Mutating a nanobody against a plant lipid-transfer protein

The target is a non-specific lipid-transfer protein from Acalypheae: MRHLAGLLTILMLILGSAAGDPLPPCTVIVNQLNPCVPFLTRNVATPSQTCCGGVRYLANYSSSKGDRISICQCIEGSQSMFPLIDFSLISNLPASCSVPITLPKITPTFDCSTV

The starting nanobody, numbered sequentially along its chain: QVQLQESGGGLVQAGGSLRLSCAASGNIDDFFVMGWYRQAPGKERELVASILNNGITLYADSVKGRFTISRDNAKNTVYLQMNSLKPEDTAVYYCAAFGLSTKSSRASPGAITGYWGQGTQVTVSS

All structures and binding effects here come from computed predictions, not measurements.

Q: Binder F32 sits against target V30, N31, N34, M81 and F82, while binder I56 meets target V37 and binder R106 grazes target S70. What is the expected effect of F32→Y + I56→E + R106→F?

A: Binding is expected to diminish sharply. The mutant cannot be placed confidently on the target, so no single mutation can be blamed. The starting design remains the incumbent, our best so far.

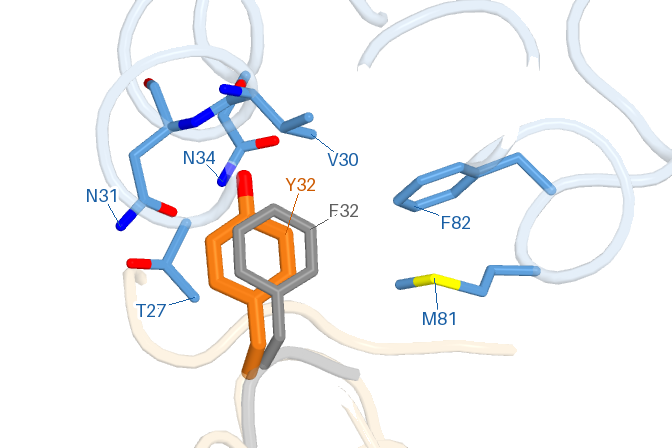
F32→Y overlaid on the starting pose near target V30, N34 and F82, with the old side chain gray, the new one orange and the target blue. Each close-up shows one of several predicted models, with close polar atoms joined by dashes; the discussion ignores those that don't recur across predictions.

Q: Suppose F98→L is introduced in CDR3, where the phenylalanine rests on target M81. What happens?

A: Binding is predicted to weaken, and no reliable pose emerges. Leucine may cover the methionine less well than a broad aromatic ring does.

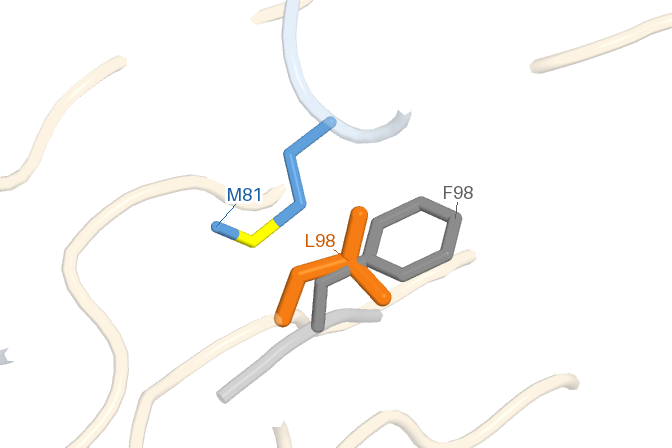
F98→L beside target M81.

Q: In CDR2, L52 lies against target N34 and F82. Does the L52→D mutant bind more tightly than the incumbent?

A: No, predicted binding is far weaker, with no trustworthy pose. Burying a charge beside the target's phenylalanine is probably costly.

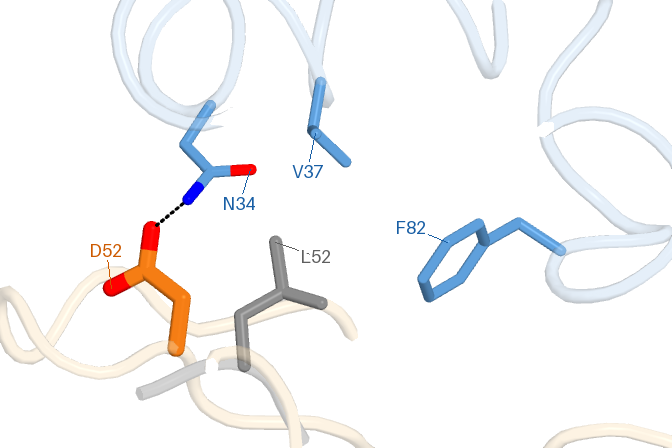
L52→D with target N34, V37 and F82.

Q: Binder L52 contacts target N34 and F82. In CDR3, L100 covers target T27, V30 and M81, and binder I112 also meets that methionine. Does L52→G + L100→I + I112→H reduce affinity?

A: Yes, predicted affinity falls steeply, and the binding geometry is uncertain. Disturbing several nonpolar contacts at once is a plausible cause.

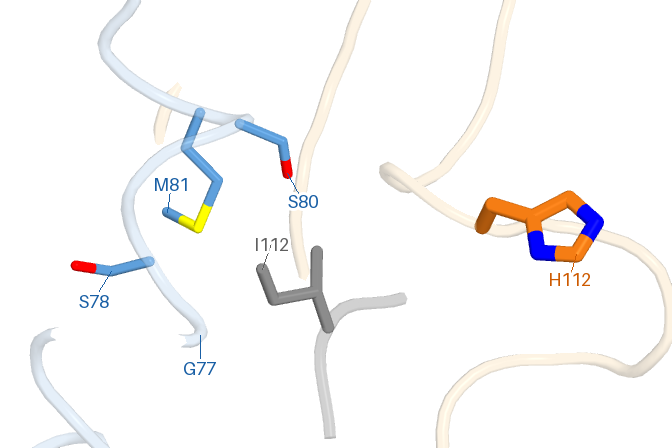
I112→H overlaid on the incumbent's pose near target G77, S78, S80 and M81.

Q: What should we expect from L52→F + Y59→L + P109→L? These binder residues respectively press on target N34 and F82, brush L84, and rest on Q73.

A: Much weaker binding is expected. Phenylalanine might fit the leucine's space poorly, but without a dependable pose that is a guess.

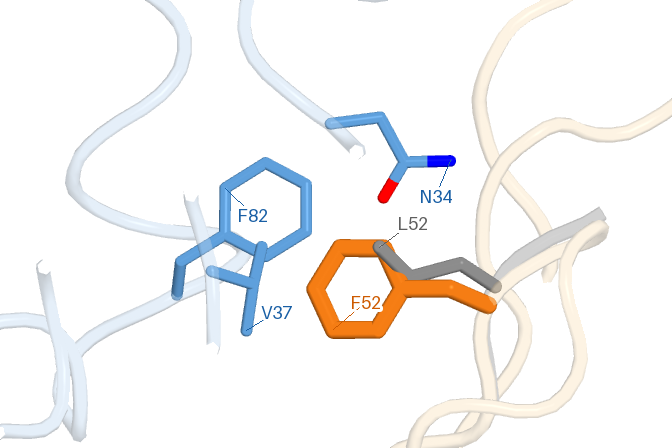
L52→F among target N34, V37 and F82.

Q: Suppose we make S105→P in CDR3, where serine has no lasting contact with the target. What happens?

A: Predicted binding improves greatly, and this mutant becomes the incumbent. The proline nestles against target L23, P24, P25 and C74. Binder L58 also reaches target I85, binder L100 reaches target C26, and the backbones of binder S101 and target T27 form a hydrogen bond. A nonpolar ring seems to claim a patch that serine left unused.

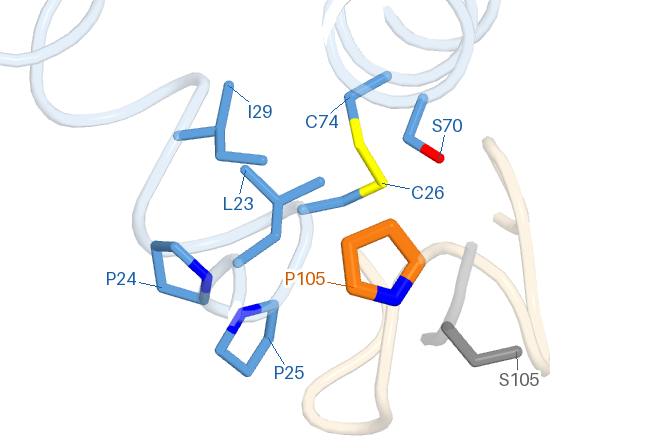
S105→P with target L23, P24, P25 and C74.

Q: Binder L100 now spans target C26, T27, V30, S78 and M81. Its CDR3 neighbors K103 and S108 skim target C26, with K103 also near target P25. Does L100→D + K103→R + S108→L tighten binding?

A: No, modelled binding is far weaker. D100 keeps only target T27, R103 has no stable contact, and L108 remains peripheral. Other contacts shift too, but a charge in the leucine's largely nonpolar site is the likeliest problem.

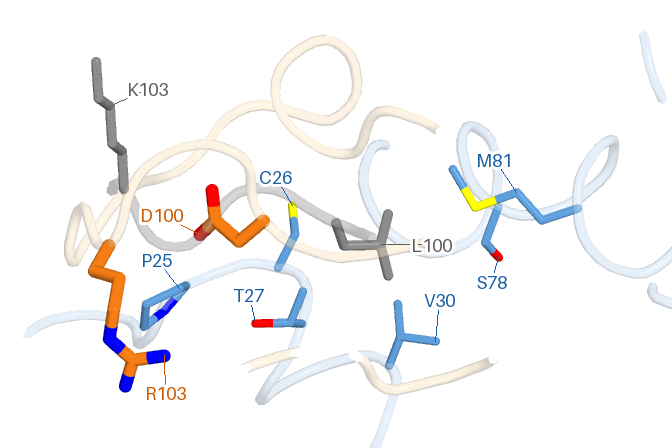
L100→D + K103→R near target P25, T27, V30 and M81.

Q: Binder F32 still lies between target V30, N31, N34, M81 and F82. Binder N54 grazes target N34 and P35, and binder G110 skims target C26, Q73, C74 and G77. Does F32→Y + N54→Q + G110→E reduce affinity?

A: Yes, computed affinity drops heavily, with no convincing pose. Both mutants carrying Y32 fare badly, hinting that its hydroxyl is unwelcome, though neither tests it alone.

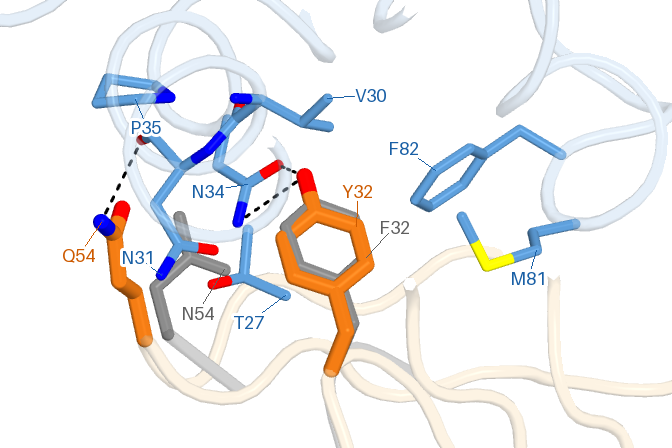
F32→Y + N54→Q near target N31, N34, P35 and F82.

Q: What is the expected effect of F32→M + S108→G + G114→E? F32 occupies that same site from CDR1, while in CDR3, S108 brushes target C26 and G114 has no steady partner.

A: Binding is expected to improve, and all three mutations carry forward. M32 settles on target T27, V30 and M81, although the binder loses its contacts with target I85 and G66 and its backbone hydrogen bond to T27. Flexible methionine may fit this surface better, but the other mutations could contribute.

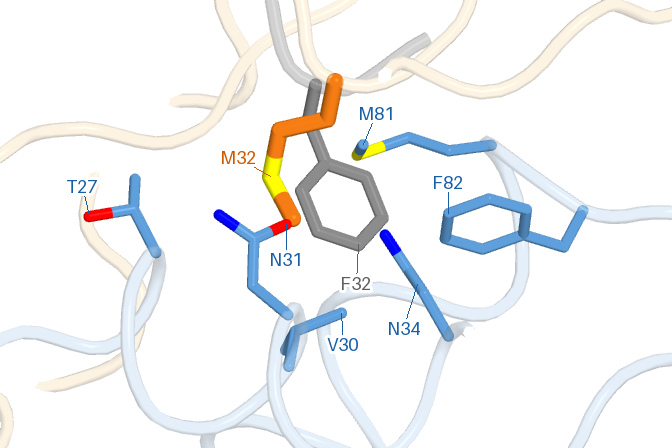
F32→M with target T27, V30, M81 and F82.

Q: Binder P105 now touches target L23, P24, P25, C26, I29 and C74. What happens with P105→F?

A: Little change is predicted, so the incumbent keeps proline. Phenylalanine contacts only target P24 and P25, and a salt bridge from binder R106 to target D67 disappears. Covering those prolines may matter more than the type of ring.

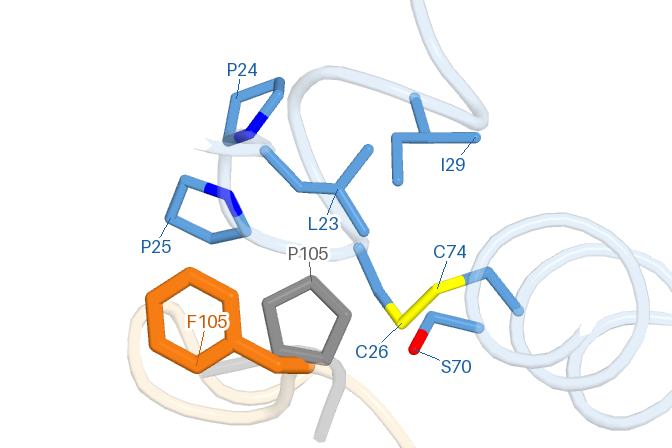
P105→F near target L23, P24, P25 and C74.

Q: Binder P105 holds that same patch, binder L52 meets target N34, V37 and F82, and binder P109 grazes target C26, Q73 and G77. Does L52→G + P105→G + P109→F bind more tightly?

A: No, binding is predicted to be much weaker, and the pose is unresolved. The glycines probably strip away useful packing and loosen both loops.

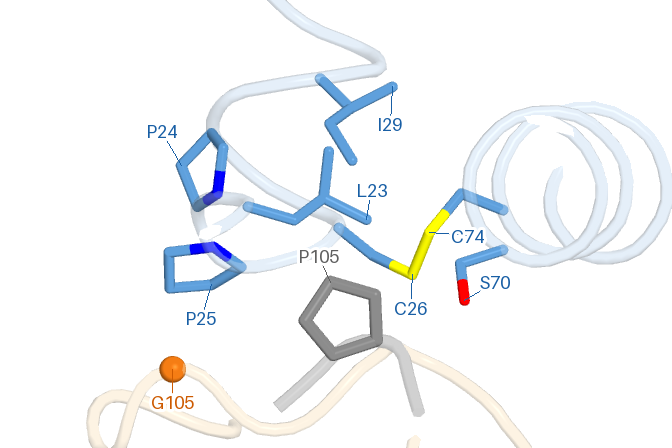
P105→G overlaid on the incumbent's pose near target L23, P24, P25 and C74.

Q: Binder M32 rests on target T27, V30 and M81, while N53 in CDR2 hydrogen-bonds to target N31 and N34. Binder A111 has no stable contact. Does M32→F + N53→Q + A111→G reduce affinity?

A: Yes, by a large predicted margin. F32 meets target T27 and N31, Q53 only brushes that asparagine, and the salt bridge to target D67 goes. The longer glutamine may misplace its amide, though its effect is not isolated.

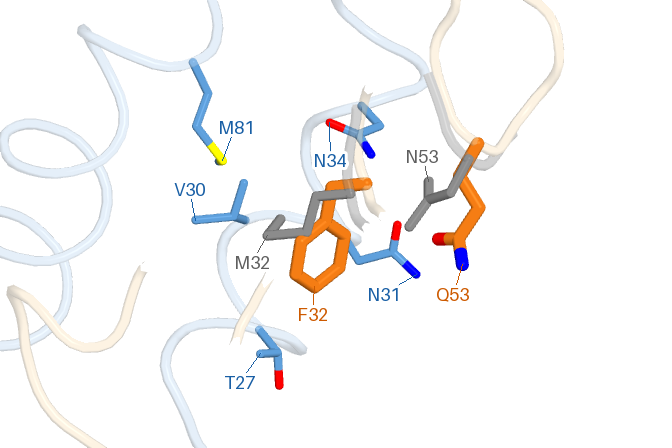
M32→F + N53→Q with target T27, N31, N34 and M81.

Q: In CDR2, L58 leans on target V37 and T41. In CDR3, P109 skims target C26, Q73 and G77, and G110 lacks a steady partner. What should L58→T + P109→G + G110→S do?

A: It is expected to enhance binding, and becomes the incumbent. T58 lightly touches target V37, T41 and L84, while G109 and S110 graze target C26. Binder I56 gains target P35, and binder N53 loses its bond to target N34. These contacts do not clearly explain the gain.

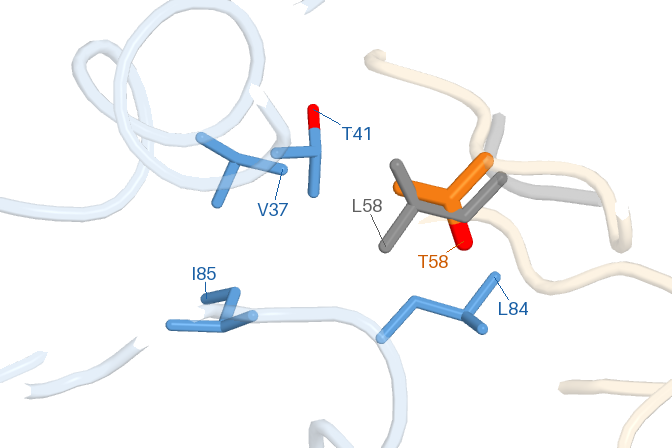
L58→T near target V37, T41 and L84.

Q: Suppose we introduce L52→Q + T58→N + S110→Y, replacing the leucine on target N34, V37 and F82 along with those light T58 and S110 contacts. What happens?

A: Predicted binding weakens greatly. Q52 retains only target N34, although N58 settles on target L84 and Y110 contacts target C26, Q73 and C74, with hydrogen bonds to S70 and Q73. The lost nonpolar packing at position 52 may outweigh these additions.

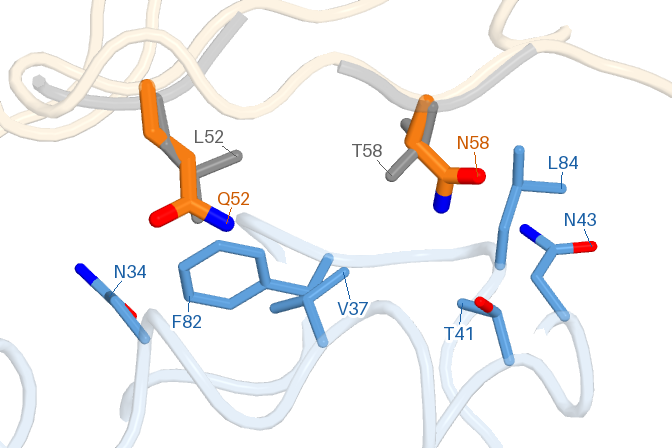
L52→Q + T58→N with target N34, V37, F82 and L84.

Q: N54 in CDR2 just reaches target N34 and P35. Does the N54→D mutant bind more tightly?

A: No, modelled binding is weaker. Aspartate keeps the same faint contacts, while binder N53 regains its bond to target N34 and binder L52 loses target V37. A partly shielded charge with no partner could be responsible.

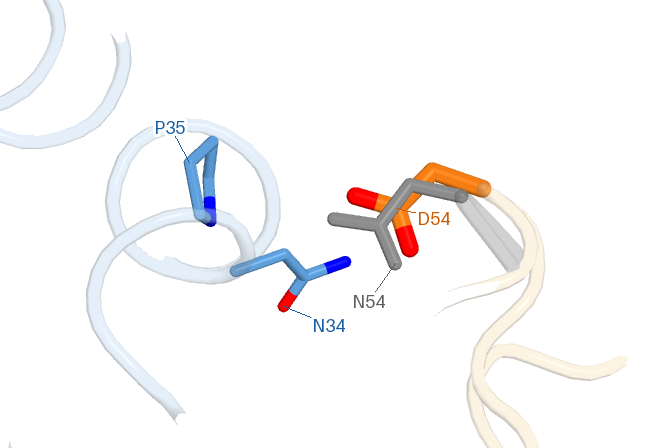
N54→D beside target N34 and P35.

Q: Does L52→R, replacing the leucine against target N34, V37 and F82, reduce affinity?

A: Yes, computed affinity falls sharply. Arginine still meets target V37 and F82 and hydrogen-bonds to N34 and the M81 backbone, but binder V33 loses target F82. As with aspartate, burying a charge here probably costs more than it returns.

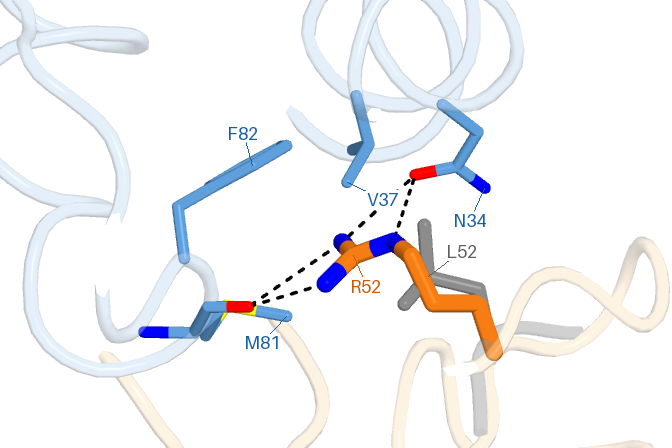
L52→R with target N34, V37, M81 and F82.

Q: Binder L52 sits in that same site, binder F98 rests on target M81, and binder T102 brushes target P25 and T27. What is the expected effect of L52→F + F98→Y + T102→S?

A: Binding is expected to diminish greatly. F52 and Y98 keep the same partners, and S102 still grazes target P25, so the contacts offer little explanation. Extra bulk or a buried hydroxyl might spoil the fit.

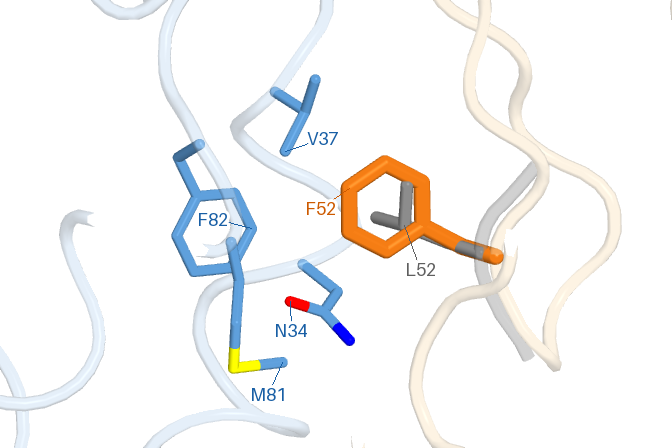
L52→F with target N34, V37, M81 and F82.

The best design carries F32→M + L58→T + S105→P + S108→G + P109→G + G110→S + G114→E. It is predicted to bind far better than the starting nanobody, with a confidently modelled interface.

Its sequence: QVQLQESGGGLVQAGGSLRLSCAASGNIDDFMVMGWYRQAPGKERELVASILNNGITTYADSVKGRFTISRDNAKNTVYLQMNSLKPEDTAVYYCAAFGLSTKSPRAGGSAITEYWGQGTQVTVSS

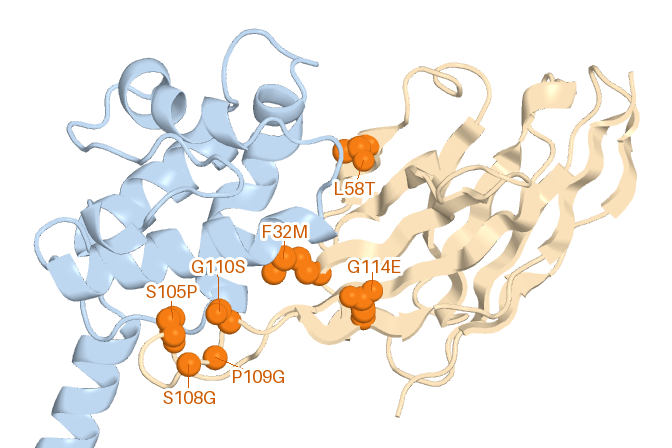
The final complex, with the target pale blue, the binder pale orange and side chains that differ from the start as orange spheres.

The predictions favor nonpolar coverage of target M81 and F82, supplied by binder M32, V33, L52, F98, L100 and I112. Alongside, binder L47 covers target P83 and L84, and binder I56 covers target P35, V37 and P38. The clearest gain comes from a nonpolar ring at binder position 105, proline or about equally phenylalanine, against target P24 and P25. Binder N53 adds a hydrogen bond to target N31, and binder R106 a possibly dispensable salt bridge to target D67.

On the binder, the predictions favor leucine at 52, phenylalanine over leucine at 98, and asparagine over aspartate at 54. Support for methionine at 32, leucine at 100 and small residues at 58 and 108 to 110 comes only from combined mutations. The main thing to avoid is charge at 52, and probably at 100, since extra hydrogen bonds do not appear to replace a well-fitted nonpolar side chain.